# Fitting a minibinder to the strands of a phage baseplate protein

How does a small protein grip a surface built mostly of β-strands? Backbone groups need hydrogen-bond partners, aromatic and aliphatic side chains favor nonpolar cover, and the charged and hydroxyl groups among them are costly to take out of water. That is the problem posed by this site on a possible outer wedge baseplate protein and lysozyme from Firehammervirus.

The target sequence, which may be one domain of the protein: MATYKDFHNDSLNNVVIDKQAIEQSIFNILTTRKGSLAGKPEFGCNLYAYLFEMIDHITINSMQTEITRCLKVYEPRIKVQSVDIYSQPEFNRVILSINYNFTGVETSSFETYTITLKTN

The starting minibinder, 94 residues long: SRKLSKEEKKQAKELIKLFKKEFKKQGGKDSDVEIVFNPGEDASFFLKVKPGLTPNQRMLIAIFAAAMHDLVYDGDLNALKEFKIFLKKFRKSQ

Modelled complex:
Amino acid sequence: MATYKDFHNDSLNNVVIDKQAIEQSIFNILTTRKGSLAGKPEFGCNLYAYLFEMIDHITINSMQTEITRCLKVYEPRIKVQSVDIYSQPEFNRVILSINYNFTGVETSSFETYTITLKTN
Amino acid sequence: SRKLSKEEKKQAKELIKLFKKEFKKQGGKDSDVEIVFNPGEDASFFLKVKPGLTPNQRMLIAIFAAAMHDLVYDGDLNALKEFKIFLKKFRKSQ
Repeated sequence: MATYKDFHNDSLNNVVIDKQAIEQSIFNILTTRKGSLAGKPEFGCNLYAYLFEMIDHITINSMQTEITRCLKVYEPRIKVQSVDIYSQPEFNRVILSINYNFTGVETSSFETYTITLKTN
Repeated sequence: SRKLSKEEKKQAKELIKLFKKEFKKQGGKDSDVEIVFNPGEDASFFLKVKPGLTPNQRMLIAIFAAAMHDLVYDGDLNALKEFKIFLKKFRKSQ
């Protein structure tokens, strides 16, 4: 995975933010099935069961809730602003768009990270 | 890290051009979305988005971002074609 660095020099904290490392963590959290890691059975997210269901507003709402919960627990360096979910059945995939801010960084815009989940 | 081919760079630029054109049609402003595309030795793409965008603008952004990720990070030369197919469906539903 290519490394991208987005440095914020906050004089109060002198924090260096590695956006690619954080987005790799987001990807790992959302694609690891709960119970699949020995020693960390609670880690991960239960998204794949929803991908076998018909993608409707109820399923989308459930996925949004689960994604937000997982990220709140396991990636505290971000604050999730919204999760957008789009089905592309013609390409056998679901698009997740995670809109977030870095914790403690107040900006007028959101970082957007996109994950494609295959459904075939 | 990935260095993009000439074709991948060309397709990335066309994806961005098509997105900007359609985003403007949807009432979007240049200041609503920050697109950063670095085609160098360590190619990368990221997006910053203002709050308060319409559902259509958010859908367009998400599908565009997915296509850029597929192209930039996975070298998927079908990304542009699939985005154009999406745009046809997207315009028809307006």

Every structure and every change in binding described here is computed, not measured. Each trial makes one swap in the parent sequence, meaning the best design so far, and is judged against it.

## The middle of the binder's second helix

How would you tag the variant with threonine in place of Ala62: better, worse or a tie? Better, by prediction. Alanine rests only on the target's Tyr86. Threonine keeps that contact, reaches the target's Ile95 and Ser97, and hydrogen-bonds to the serine. Its methyl and hydroxyl probably suit this partly greasy, partly polar patch. Elsewhere, the binder's Arg58 and Ala65 settle against the target's Asp84 and Thr114, while its Ile63 leaves the target's Ile95. Thr62 joins the parent sequence.

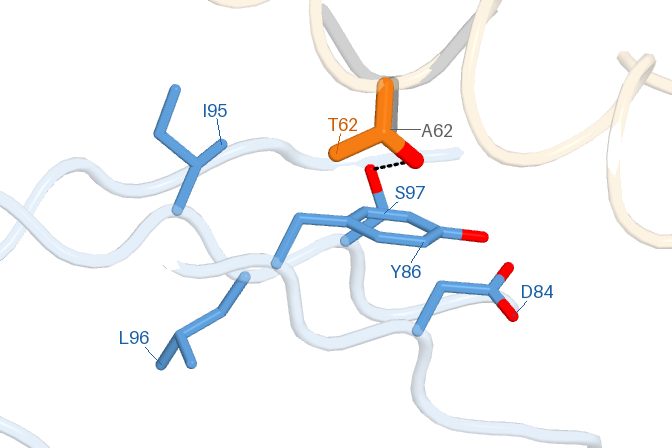
Threonine in place of Ala62 near the target's Tyr86, Ile95 and Ser97, with the old side chain gray, the new one orange and target residues blue. Dashes in these pictures mark polar contacts in a single prediction; a bond that most other predictions lack is treated as absent in the text.

Would the binder bind better or worse with asparagine in place of Asp70? Neither, the prediction is similar. Aspartate forms a salt bridge with the target's Arg93, which neutral asparagine only grazes. The binder's Thr62 also loses its hydrogen bond, while its Ile63 returns to the target's Ile95. The bridge seems dispensable, and the parent sequence stands.

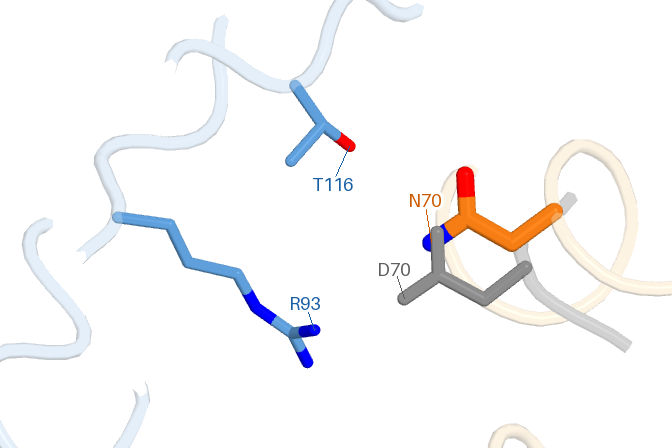
Asparagine in place of Asp70, with the target's Arg93 and Thr116.

Does arginine in place of His69 weaken or strengthen binding? It strengthens it, as modelled. Histidine lies against the target's Tyr113. The longer arginine also covers the target's Thr114 and donates a hydrogen bond to its backbone. Meanwhile the binder's Ile63 regains the target's Ile95, and the binder's Asp70 loses its salt bridge. The added reach may help, though these contacts all change together. The parent sequence now carries Thr62 and Arg69.

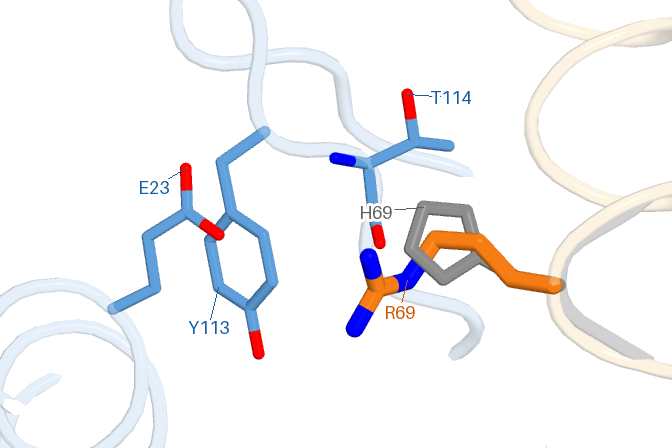
Arginine in place of His69, with the target's Glu23, Tyr113 and Thr114.

## The binder's second strand and the nearby end of the helix

Does leucine in place of Pro55 leave binding intact? Yes, predicted binding is essentially untouched. Both residues, early in the binder's second helix, merely brush the target's Tyr86, so a larger nonpolar side chain apparently finds little to cover. Proline stays.

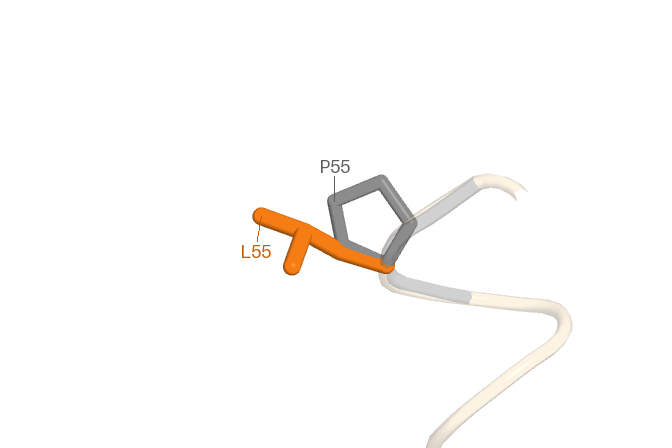
Leucine in place of Pro55, with no target residue close enough to be drawn.

Would you expect asparagine in place of Lys48 to loosen the binder's hold? Yes, the modelled hold loosens. From the binder's second strand, lysine lies along the target's Glu111 and forms a salt bridge with it. Short, neutral asparagine makes only glancing contacts. The binder shifts, its Lys20 and Asp30 meeting the target's N-terminus and its Ile63 leaving the target's Ile95. Lysine's length and charge probably help position the strand, and it is kept.

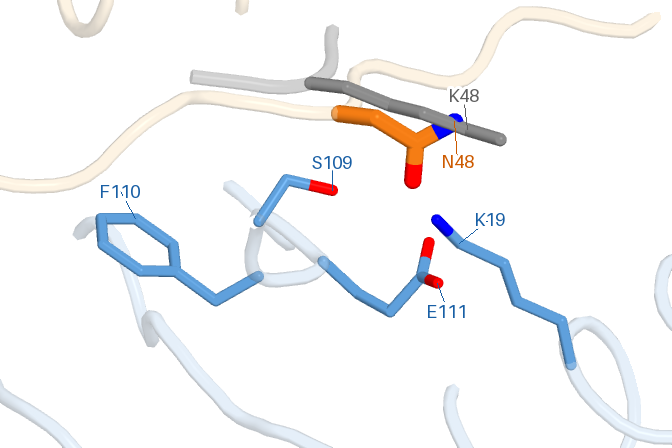
Asparagine in place of Lys48, with the target's Lys19, Ser109, Phe110 and Glu111.

Is the variant with glutamine in place of Arg58 better, worse or tied? Worse, in the computed comparison. Arginine reaches from the second helix to press against the target's Asp84 and pair with its charge. Glutamine is shorter and uncharged, and scarcely meets the target's Asp84 or Tyr86. With no other contact changing, the lost pairing is the likely cause. Arg58 remains.

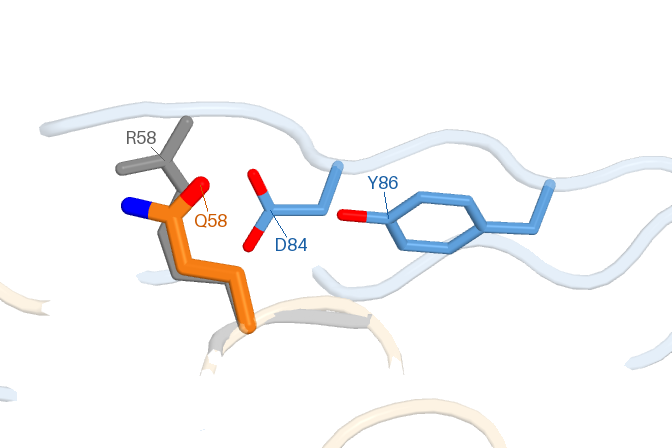
Glutamine in place of Arg58, with the target's Asp84 and Tyr86.

Would binding be better or worse with methionine in place of Val49? Neither, it is expected to be similar. Both residues hydrogen-bond to the target's Phe110, backbone to backbone. Methionine trades valine's packing on that residue for contact with the target's Asn99, and the binder's Leu47 adds packing on the target's Thr112. The exchange looks even, and valine is retained.

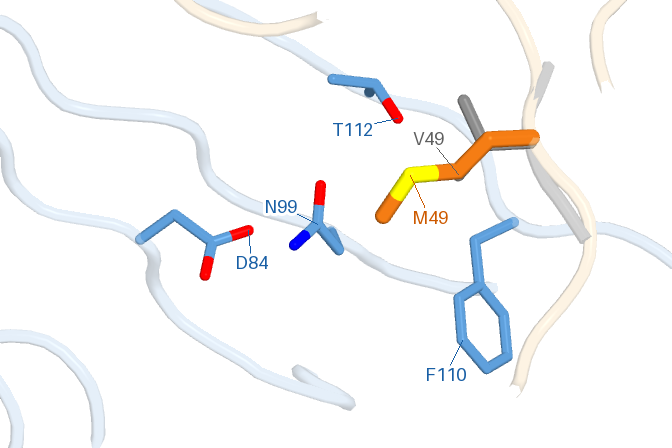
Methionine in place of Val49, with the target's Asp84, Asn99, Phe110 and Thr112.

## The faces of the second and third helices

Does asparagine in place of Lys89 weaken or strengthen binding? Neither, predicted binding is steady. This lysine, on the binder's third helix, forms a salt bridge with Glu90 in a target loop, whereas asparagine has no lasting contact. Water may compete well for charges at this edge, leaving the bridge worth little. The swap is not adopted.

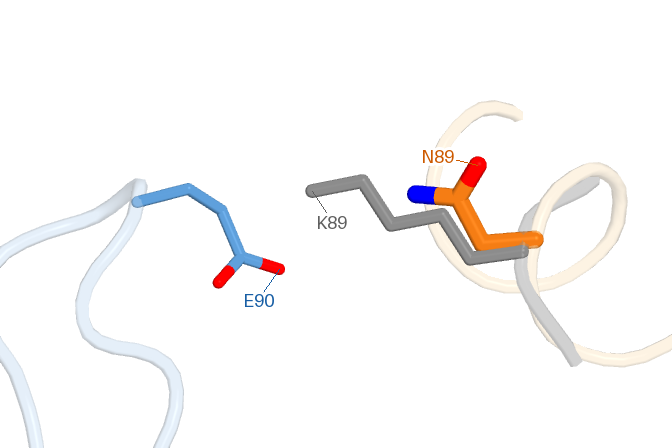
Asparagine in place of Lys89, with the target's Glu90.

Does phenylalanine in place of Met59 leave binding intact? No, it is predicted to impair binding. Both residues, on the second helix, pack against the target's Tyr86 and hydrogen-bond to it through their own backbone. The binder's Ile63 slips off the target's Ile95, and the binder's Asp70 recovers its salt bridge. The contacts give no clear cause, although a rigid ring may fit less easily than a flexible chain. Methionine stays.

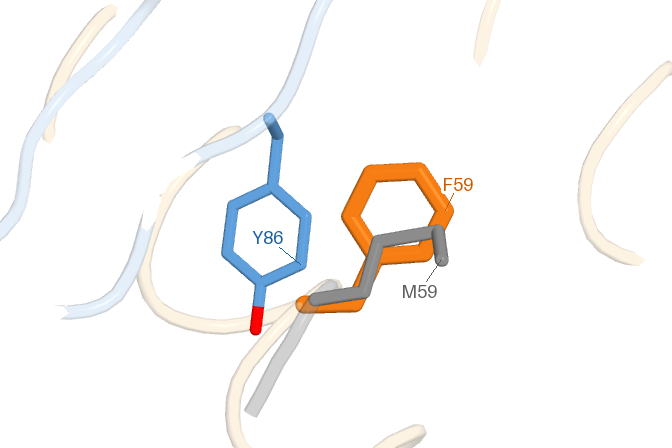
Phenylalanine in place of Met59, with the target's Tyr86.

Would you expect tryptophan in place of Ile85 to loosen the hold? No, the computed hold is unchanged. Either side chain reaches from the third helix to Phe91 in the target's loop, and the bigger ring finds no new partner. The binder's Ile63 again leaves the target's Ile95. Extra bulk seems to buy nothing, so the parent sequence is unchanged.

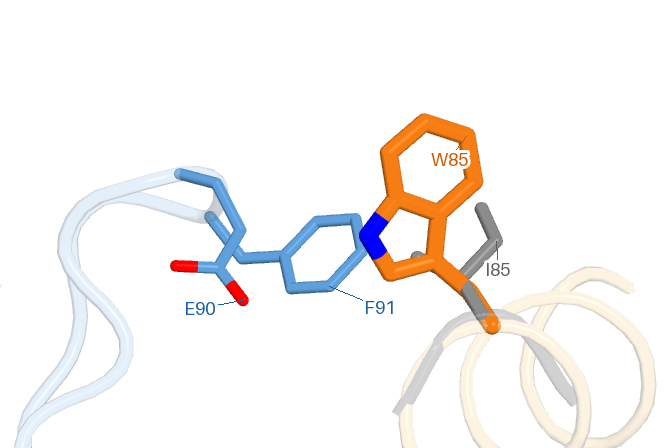
Tryptophan in place of Ile85, with the target's Glu90 and Phe91.

Which tag fits leucine in place of Glu82: better, worse or a tie? A tie, by prediction. Glutamate, also on the third helix, touches the target's Phe91 and forms a salt bridge with the target's Arg93. Leucine keeps only the packing, but the binder's Asp70 takes over the bridge, which may compensate. Glu82 is kept.

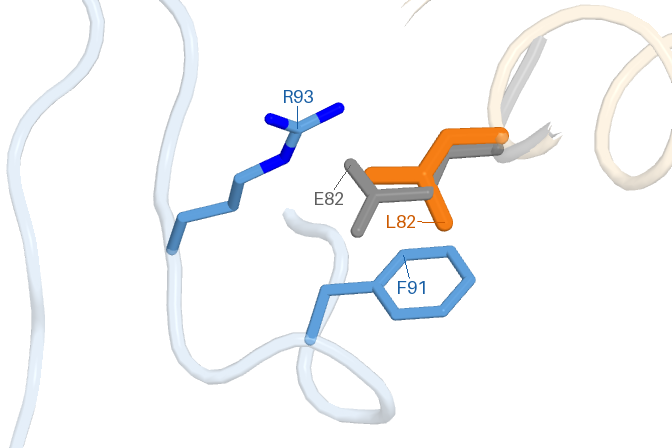
Leucine in place of Glu82, with the target's Phe91 and Arg93.

Would the binder bind better or worse with glutamine in place of Met59? Neither, modelled binding is similar. Glutamine preserves the packing and backbone hydrogen bond with the target's Tyr86. The binder's Ile63 loses the target's Ile95, just as with phenylalanine, so that loss alone cannot explain the ring's poorer showing. A slender, flexible shape may matter more here than polarity. The parent sequence keeps methionine.

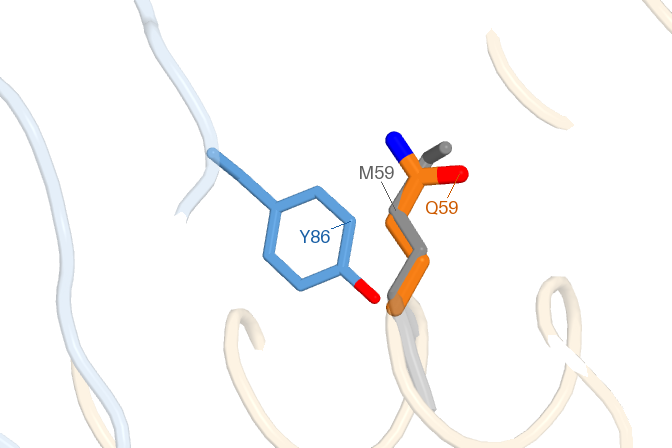
Glutamine in place of Met59, with the target's Tyr86.

Does valine in place of Arg69 weaken or strengthen binding? Neither, it holds steady in the prediction. Valine gives up arginine's packing and hydrogen bond, only skimming the target's Thr114. The binder shifts, and its Ile63 leaves the target's Ile95. The contacts do not explain this tie, which cautions against crediting arginine's earlier gain to its hydrogen bond. Arginine stays.

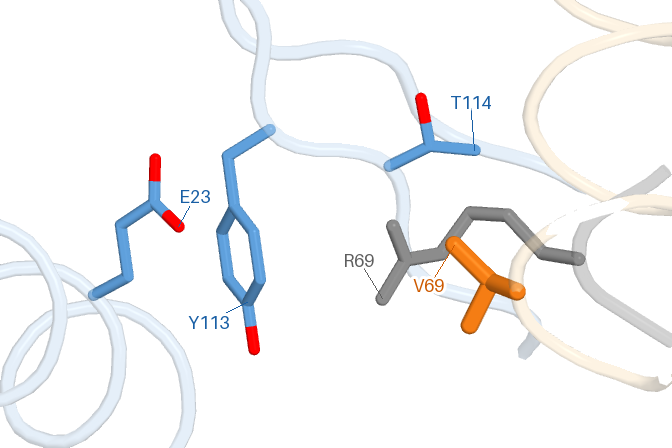
Valine in place of Arg69, with the target's Glu23, Tyr113 and Thr114.

Does aspartate in place of Ala65 leave binding intact? Yes, it is expected to be essentially unaffected. Alanine, in the middle of the second helix, rests on the target's Thr114, and aspartate adds a hydrogen bond to that residue. The binder's Arg69 moves its own bond from the target's Thr114 backbone to that of Thr112. The cost of drawing a carboxylate out of water may cancel any gain. Alanine remains.

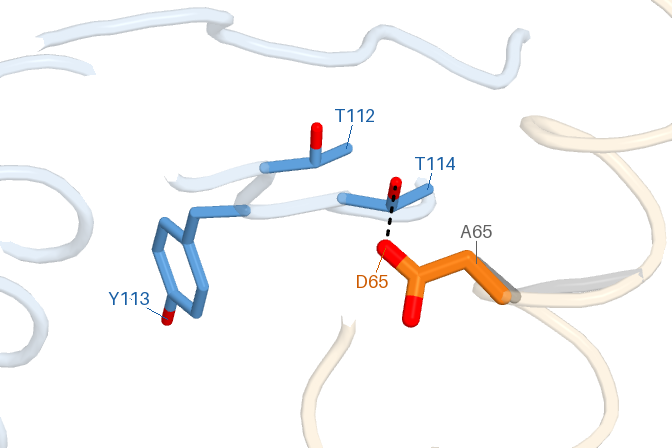
Aspartate in place of Ala65, with the target's Thr112, Tyr113 and Thr114.

## The paired strand and the flanking helices

Would you expect lysine in place of Leu47 to loosen the hold? Yes, it is predicted to loosen. Leucine's backbone hydrogen-bonds to that of the target's Thr112, helping join the two strands. Lysine loses this bond and only grazes the target's Glu111. The binder's Phe46 also leaves the target's Lys19, while the binder's Ile63 meets the target's Tyr86. Lysine has the same backbone groups, so its charged side chain probably unseats the strand. Leucine is retained.

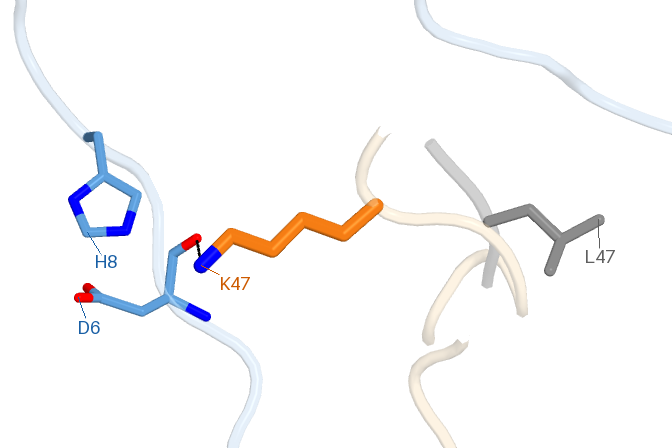
Lysine in place of Leu47, with the old binder laid onto the new pose and the target's Asp6 and His8 drawn.

Is the variant with lysine in place of Glu14 better, worse or tied? Tied, as computed. Neither residue, on the binder's first helix, makes steady contact with the target, which is probably why even a reversed charge goes unnoticed. The swap is left out.

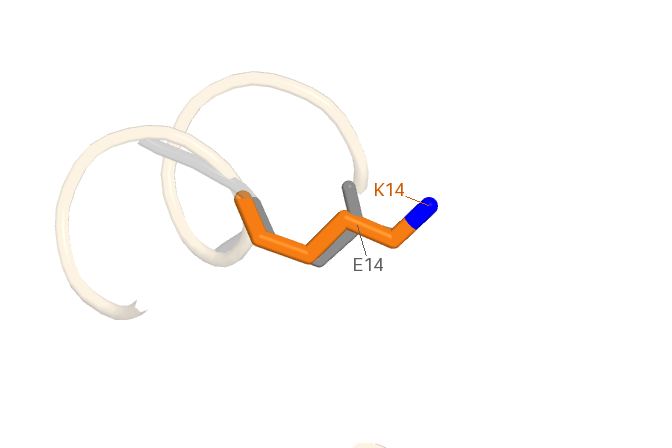
Lysine in place of Glu14, with no target residue close enough to be drawn.

Would binding be better or worse with isoleucine in place of Phe86? Neither, the predictions are alike. From the third helix, phenylalanine just brushes the target's Gln88, while isoleucine packs against the target's Gln88 and Phe91. The binder's Thr62 also reaches the target's Leu96. The added contacts bring no evident benefit, and the parent sequence stands.

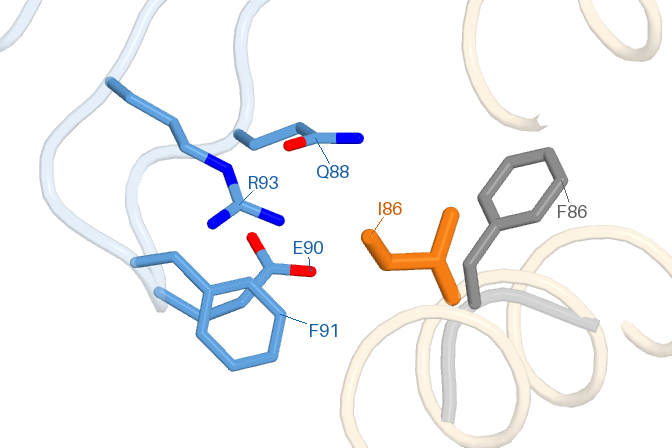
Isoleucine in place of Phe86, with the target's Gln88, Glu90, Phe91 and Arg93.

## The whole interface

The best design has threonine in place of Ala62 and arginine in place of His69. It is predicted to bind better than the starting design, and its interface is modelled with confidence.

Its sequence: SRKLSKEEKKQAKELIKLFKKEFKKQGGKDSDVEIVFNPGEDASFFLKVKPGLTPNQRMLITIFAAAMRDLVYDGDLNALKEFKIFLKKFRKSQ

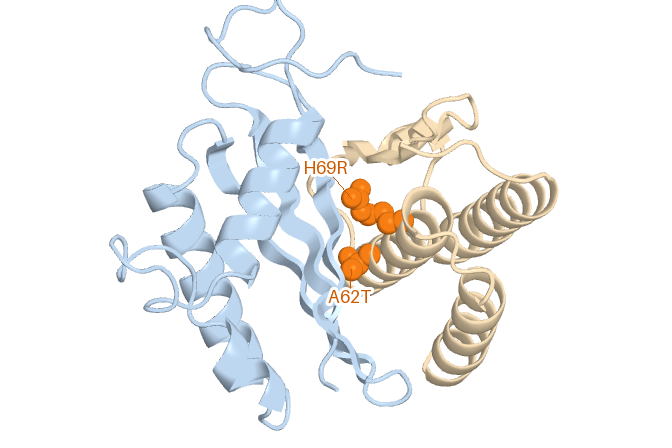
The final complex, with the target pale blue, the binder pale orange and the side chains that differ from the start as orange spheres.

What does this target want from a binder? The predictions favor a strand that pairs its backbone with the target's Phe110 and Thr112. On that binder strand, they favor nonpolar leucine at 47, valine or methionine at 49, and a long, positive side chain at 48 for the target's Glu111.

Along the binder's second helix, they favor arginine at 58 for the target's Asp84, a flexible chain at 59 against the target's Tyr86, and small, hydroxyl-bearing threonine at 62 beside the target's Ile95 and Ser97. Arginine is preferred to histidine at 69, although valine does about as well. The binder's third helix, facing the target's Glu90, Phe91 and Arg93, tolerates each swap tried and gains from none.

The changes to avoid, as modelled, are lysine at binder position 47, phenylalanine at 59, and shorter, neutral amides at 48 and 58.